# Minibinder mutations at the sheet of a DUF2691 family protein

The target is a DUF2691 family protein from Ectobacillus antri, or possibly one domain of it. The site is a set of strands and adjoining loops, where aromatic and aliphatic side chains lie among charged ones.

Target sequence: MEHIGVRFRAPGDENTMVSILQLLEFVDIETYMWQVTNHEIYIIKDDGFVGTDGLFGDRSSVYSGKEIELELTGKKYYAISISLRGFPKHVDKNEIENFYLKDIFDFPQMSCELILNLVDNDYLFFLCKDETLLDVARNHFKNIGCYDITYITST

Starting binder, 63 residues: MRERLEIIKIKVIDERNGKYYLHVRAFDKELFQYISVVIAVPVTDDEEKIYEKGYEALIKKIQ

Predicted complex (target, then binder):
């Protein structure tokens, strides 16, 4: 029985907006190319603006780790949904752009190395092929206050 | 008047500069799935007005 990831809940403070960069702090995000997809993420500005313009565009696209950092740094946002999918840099960009995962149990056979998925600023899963990195991830999520952390197992 | 959307939750996710920022979540009875929106409204005790604003925003989203 192999662990392919964890499911968990964001920290319990009702007014805390989940930081994607904090969630990924244990990952060297610059070692991957990232598909950002299934995203509905609201920017909240001090002047009262709230909208989905200005983060990752309106369609699935491929980003470097540096571009992910630049997109998210210094912004207040609230994710209804977002999926970040990390690939080795040698994977062809067209393959990354067209990557589709219908069933998370297919993840071990795919070229994607890790996935962070966030829904309603609360429900998360993290998939990872590297078992050592998955253990690091689980401890990291616990340390930042995530809870109800359970393994996702392949059979 | 038919209620396609059933609001199940309105959550204040932030309050600043005289506004509530609200996560409004509803069930869409026609598509049999959940739908959400984030809106800003002036701070008010009028719960019916908050509900109406949330419902209106969700309707605009599905149009």
């Amino acid at each position: 029985m192999e662990h392919i990831g964890v499911r968990f809940r964001a920290p319990g403070d009702e007014n805390t907006m989940v930081s994607i960069l904090q969630l990924l702090e244990f990952v060297d995000i610059e070692t991957y190319m990232w598909q950002v997809t299934n995203h509905e993420i609201y920017i909240i500005k001090d002047d009262g603006f709230v909208g989905t313009d200005g983060l990752f565009g309106d369609r699935s696209s491929v980003y470097s780790g540096k571009e992910i950092e630049l997109e998210l740094t210094g912004k207040k946002y609230y994710a209804i949904s977002i999926s970040l999918r990390g690939f080795p840099k040698h994977v062809d960009k067209n393959e990354i752009e067209n990557f589709y995962l219908k069933d998370i149990f297919d993840f071990p056979q795919m070229s994607c190395e890790l996935i962070l998925n966030l829904v309603d600023n609360d429900y998360l899963f993290f998939l990872c092929k590297d078992e050592t990195l998955l253990d690091v991830a689980r401890n990291h999520f616990k340390n930042i206050g995530c809870y109800d952390i359970t393994y996702i197992t392949s059979t | 008047m038919r209620e396609r959307l059933e609001i199940i939750k309105i959550k204040v996710i932030d309050e600043r500069n005289g506004k509530y920022y609200l996560h409004v979540r509803a069930f869409d009875k026609e598509l049999f799935q959940y739908i959400s929106v984030v809106i800003a409204v002036p701070v008010t005790d009028d719960e019916e007005k908050i509900y109406e604003k949330g419902y209106e925003a969700l309707i605009k989203k599905i149009q």

The binder meets target Y42, I44, Y78 and I80 with three strands, and forms salt bridges with target E40, D46, K76 and D120. Nothing here is measured: all structures and effects on binding are computed. Each mutant is built on and compared with the baseline, the best design up to that point, and mutations always refer to the binder.

## Strands 1 and 3

Q33G removes a strand 3 side chain that makes no persistent contact with the target. The mutant is predicted to bind better and becomes the baseline. Glycine makes no contact either, but binder Y21 gains a hydrogen bond to the backbone of target G48, and binder A40 settles against the same residue. The effect is probably indirect, perhaps a small adjustment of the strand.

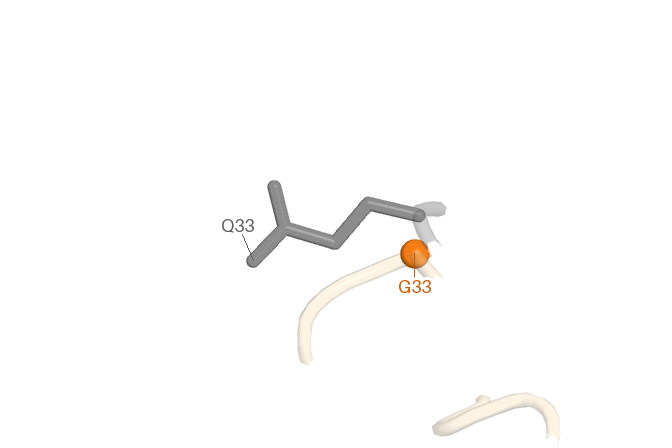
Close-up of Q33G, with the old side chain in gray and the new in orange; target residues, blue in these views, are too distant to appear here. Only one of the repeated predictions is pictured each time, with dashes for its possible hydrogen bonds; the text counts only contacts that most of the models share.

I13S replaces a strand 1 isoleucine that rests against target M17 and Y78. Binding is predicted to be far worse, and I13 stays. The mutant cannot be placed reliably on the target. A small hydroxyl side chain probably leaves this nonpolar patch uncovered.

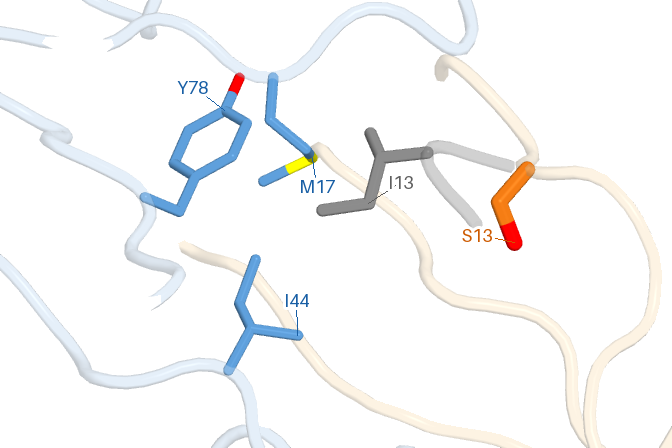
I13S with target M17, I44 and Y78.

I8T changes a strand 1 residue with no lasting target contact. It is predicted to stabilize the complex and is carried forward. Threonine also stays clear of the target, while binder S36 gains a hydrogen bond to target D120. Binder D14, Y21 and A40 lose contacts with target M17, the K45 backbone and G48, respectively, so this mixed exchange does not clearly explain the gain.

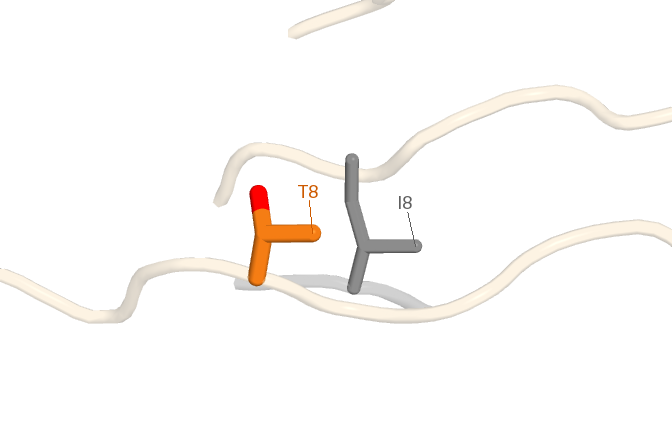
I8T, with no target residue near enough to draw.

## Strand 2 and the periphery

D14E/Y21F alters a strand 1 aspartate paired with target K76 and a strand 2 tyrosine lying against target I44 and G48. Predicted binding is about the same, and the pair is not adopted. The glutamate keeps the salt bridge and leans on target M17 and K76; the phenylalanine keeps the ring's contacts and adds target V50. Both may be neutral, or their effects may cancel.

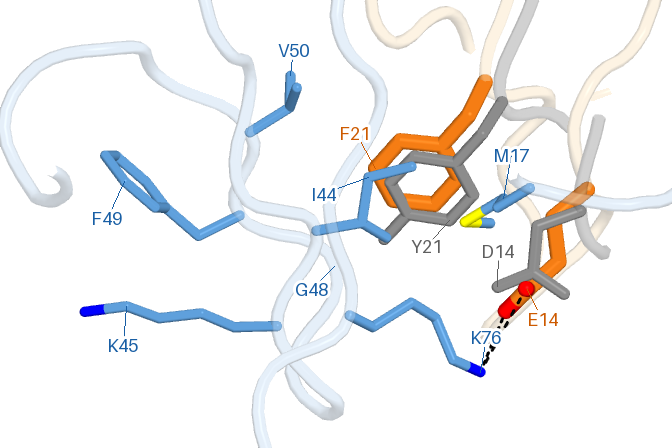
D14E/Y21F with target residues including M17, I44, G48, V50 and K76.

Y21F/V37I makes the same change beside target I44 and G48, together with one at a strand 3 valine that only grazes target Y42. This mutant is expected to be a stronger binder, and both mutations enter the baseline. F21 adds a contact with target F49, while I37 remains marginal. A ring without a hydroxyl may suit the nonpolar surface, and isoleucine may support the strand, but neither is tested alone.

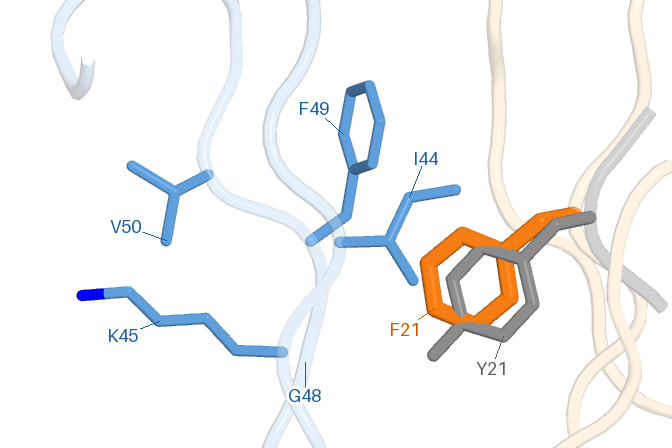
Y21F with target I44, K45, G48, F49 and V50.

E47P places proline at a helix position that has no regular contact with the target. Predicted binding is essentially unchanged, so the baseline keeps E47. The proline forms no contact either, consistent with a position outside the interface.

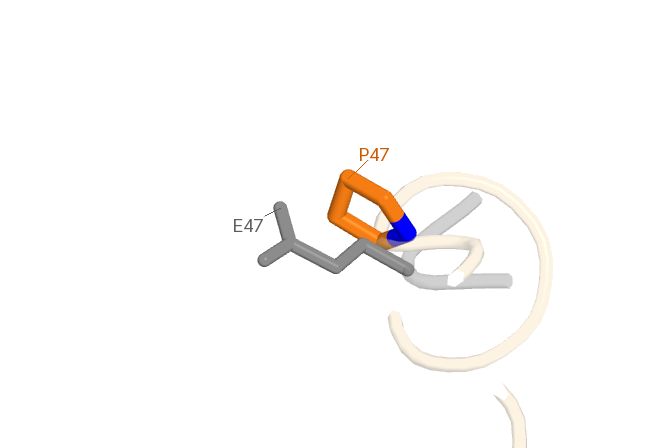
E47P, with no target residue in range.

L31E puts a charge on a loop residue that also stays off the target. It has no appreciable predicted effect and is set aside. The glutamate finds no partner, and a new contact between binder V38 and target V50 brings no evident benefit.

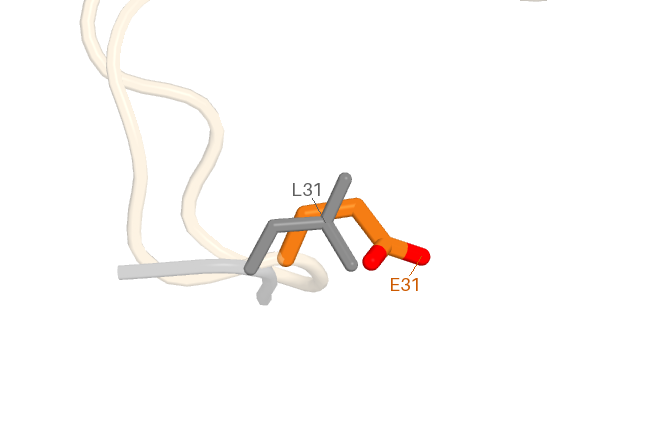
L31E, too far from the target for any of its residues to be drawn.

## The strand face and adjoining loop

I13L/D14N changes two neighbors: I13 sits against target M17, I44 and Y78, and D14 touches target M17 and pairs with K76. The mutant is expected to be a much weaker binder and is discarded. No dependable binding mode emerges. Asparagine cannot form the salt bridge, and leucine branches differently from isoleucine, so either or both could be responsible.

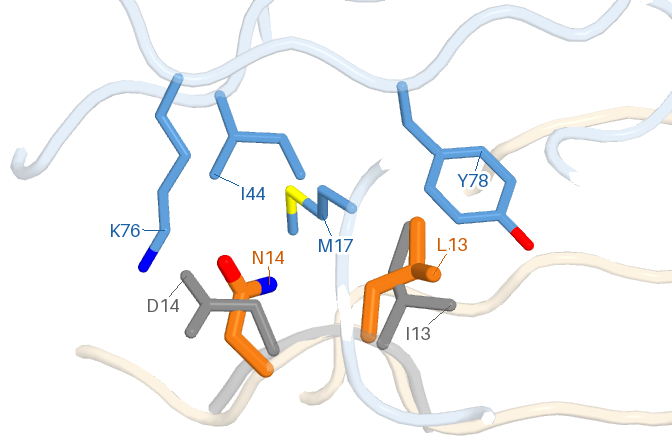
I13L/D14N laid onto the earlier design's pose, with target M17, I44, K76 and Y78.

D14E/R25Q lengthens the acid that contacts target M17 and K76, and replaces a strand 2 arginine that bridges to target D120 and hydrogen-bonds to Y123. The pair is predicted to destabilize the complex greatly and is not kept. The glutamate retains only the K76 bridge, and Q25 has no stable contact. Binder K9 now pairs with target D120 and binder V38 reaches target V50, but binder S36 loses its bond to D120 and binder I13 leaves target I44. Because D14E was tolerated alongside Y21F, the missing arginine is the likelier cause, although it is not isolated.

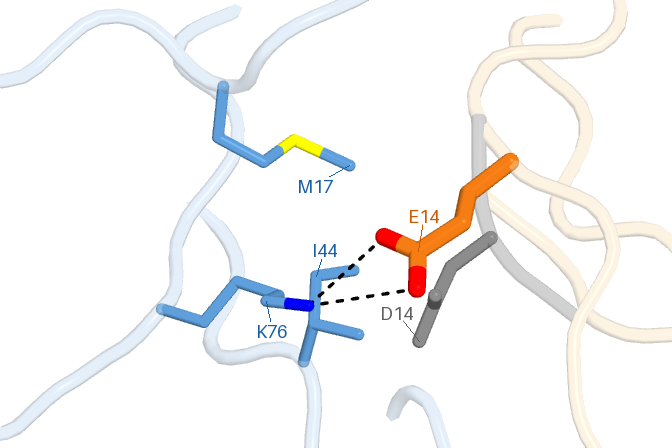
D14E with target M17, I44 and K76.

R16I replaces a strand 1 arginine that lies against target D46 and forms a salt bridge with it, close to the like charge of target K76. The mutant is predicted to bind about equally well, and the baseline stands. Isoleucine still touches D46, and binder V38 picks up target V50. Losing the attraction to D46 may be offset by relief of the repulsion from K76.

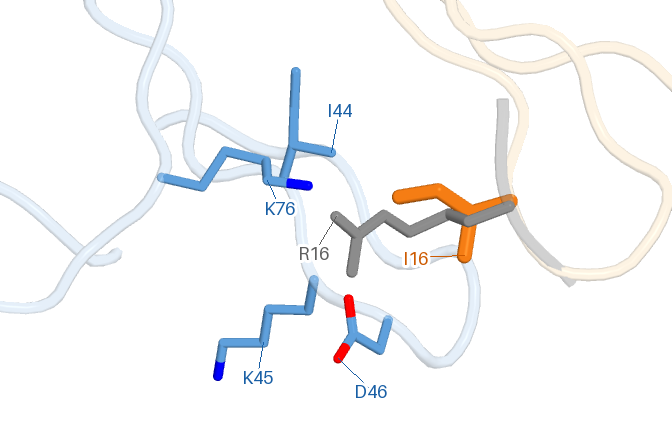
R16I with target I44, K45, D46 and K76.

V38F enlarges a strand 3 valine nestled among target Y42, Y78 and I80. The prediction is for much worse binding, and valine is retained. The mutant has no well-defined position on the target, probably because a phenyl ring cannot fit between these side chains.

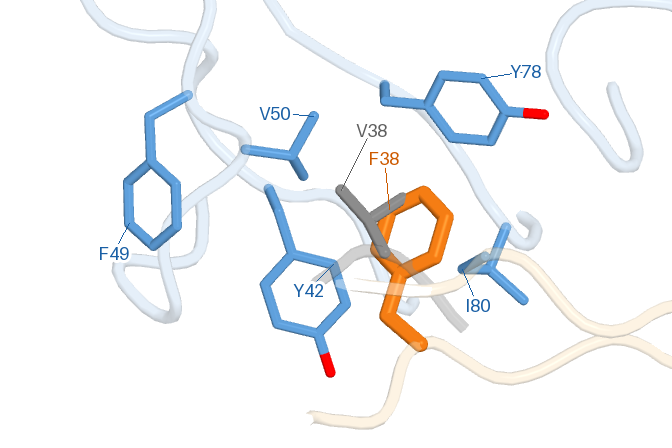
V38F with target Y42, F49, V50, Y78 and I80.

N17Q extends a loop asparagine that only brushes target D46 and D47. Predicted binding hardly changes, and N17 remains. The glutamine rests against D47 while binder I13 loses touch with target I44, a trade that appears to be even.

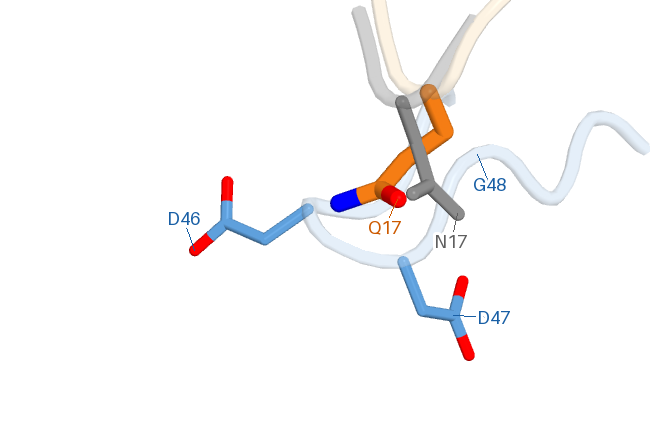
N17Q with target D46, D47 and G48.

K9M/R16Q removes two positive charges from strand 1: a lysine in slight contact with target Y78, and the arginine between target D46 and K76. The mutant is predicted to bind better and becomes the new baseline. M9 makes no lasting contact, and binder I13 loses target I44. Q16 stays against target D46 and hydrogen-bonds to the backbone of target K45. A neutral amide may offer polar contact without repelling K76, but a contribution from K9M cannot be excluded.

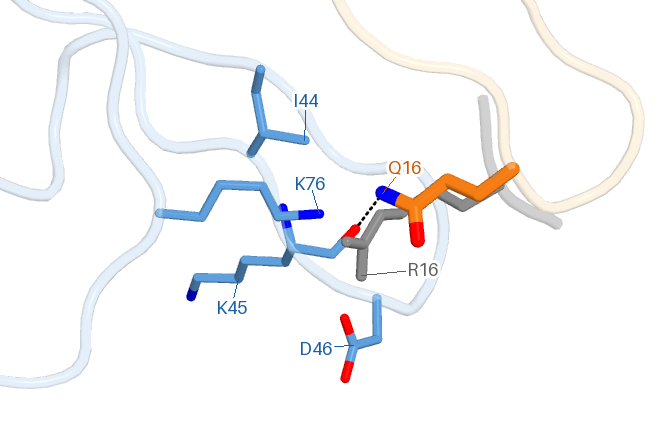
R16Q with target I44, K45, D46 and K76.

## The central pocket and its flanks

V38I adds one carbon to the valine, which in this baseline contacts target Y42, V50, Y78 and I80. It is predicted to destabilize the complex severely and is dropped. Isoleucine touches the same residues, and binder K11 even gains contact with target E14, including a backbone hydrogen bond. The contacts do not explain the loss, though together with V38F it suggests a tight size limit.

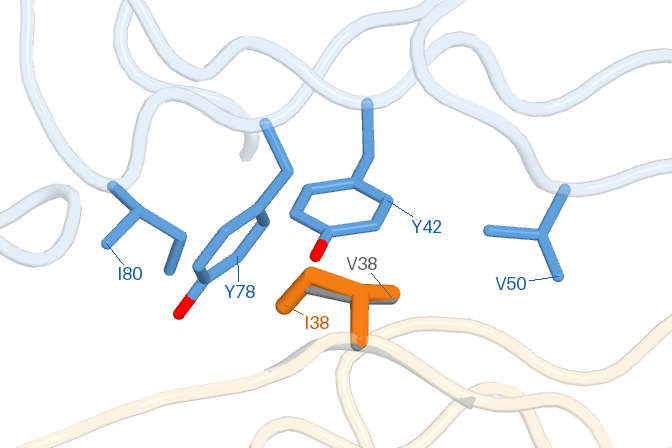
V38I with target Y42, V50, Y78 and I80.

F21Y/A40Q restores the hydroxyl to the ring lying on target I44, G48 and V50, and enlarges a strand 3 alanine at the fringe of G48 and V50. The mutant is expected to be a far weaker binder, so neither change is kept. The binder shifts, neither new residue holds a target contact, and binder I13 and D14 both leave target M17. Earlier baselines accommodated Y21, which points to crowding by glutamine without establishing it.

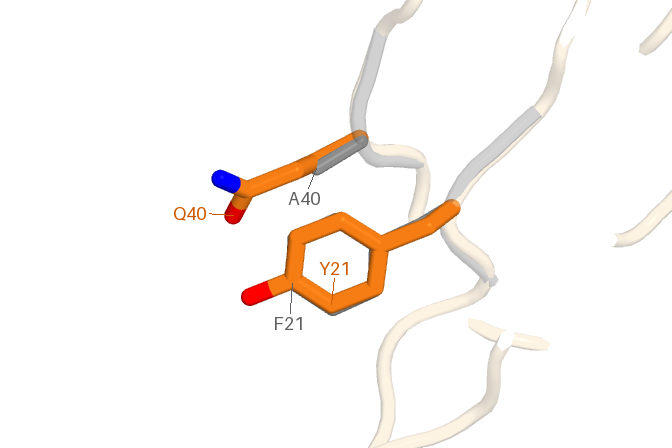
F21Y/A40Q with the old binder laid onto the new pose; no target residue is close enough to show.

Q16N shortens the amide that touches target D46 and bonds to the backbone of target K45. The mutation is predicted to stabilize the complex and is adopted. Asparagine keeps the D46 contact but not the hydrogen bond, and binder N17 loses its bond to the D46 backbone. Binder D14 now lies against target K76. The shorter side chain may let that charge pair settle, though the contacts give only a partial explanation.

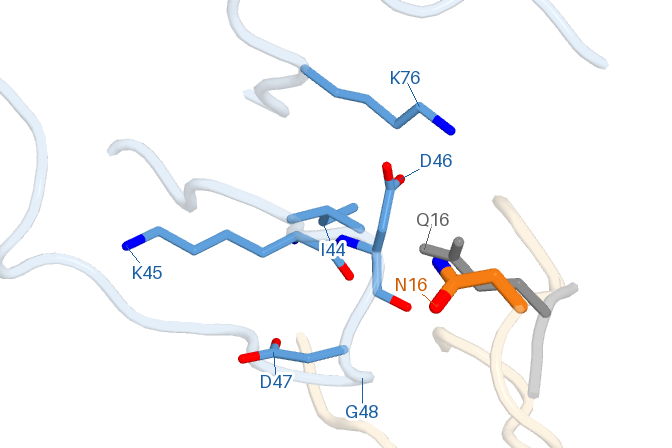
Q16N with target I44, K45, D46, D47, G48 and K76.

K61R exchanges the helix lysine that forms a salt bridge with target E40. Despite the conserved charge, the mutant is predicted to bind far worse, and lysine stays. Arginine forms the same bridge, so the contacts leave the result unexplained; its bulkier tip may fit less well.

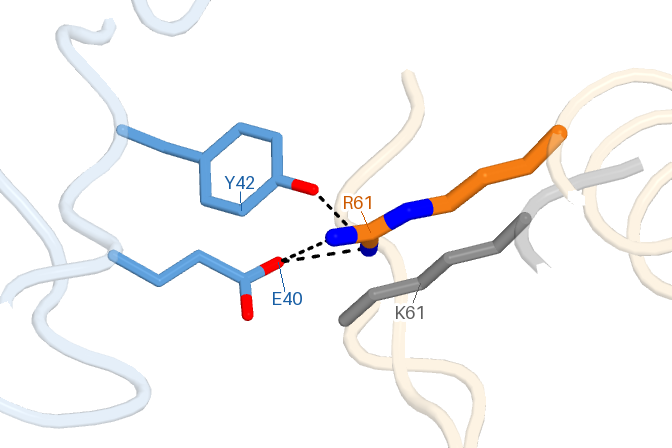
K61R with target E40 and Y42.

## What the target wants from a binder

The best design carries I8T/K9M/R16N/Y21F/Q33G/V37I. It is predicted to bind far better than the starting binder, with a confidently modelled interface.

Final sequence: MRERLEITMIKVIDENNGKYFLHVRAFDKELFGYISIVIAVPVTDDEEKIYEKGYEALIKKIQ

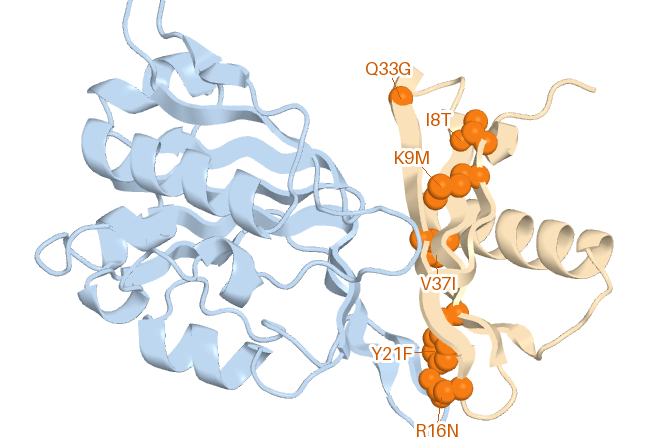
The final complex, with the target in pale blue, the binder in pale orange and side chains that differ from the start as orange spheres.

The predictions favor a closely fitted nonpolar center. Binder V38 sits among target Y42, V50, Y78 and I80, binder I13 covers target M17, I44 and Y78, and the ring of binder F21 lies on target I44, G48 and V50. Binder H23, never varied, hydrogen-bonds to target Y78 and touches I80 and D120.

Around this center, the favored design has an acid at binder position 14 for target K76, arginine at 25 and serine at 36 for target D120, and lysine at 61 for target E40. At position 16, beside target D46 and K76, a short neutral amide is preferred and a salt bridge appears dispensable. Positions off the interface, such as 8 and 33, can also improve predicted binding.

The predictions argue against enlarging V38, putting a small polar residue at 13 and replacing K61 with arginine. On the weaker evidence of double mutants, they also disfavor removing the charges at 14 and 25 or adding bulk at A40. As V38I and K61R show, a conservative mutation can keep all its contacts and still be predicted to bind much worse.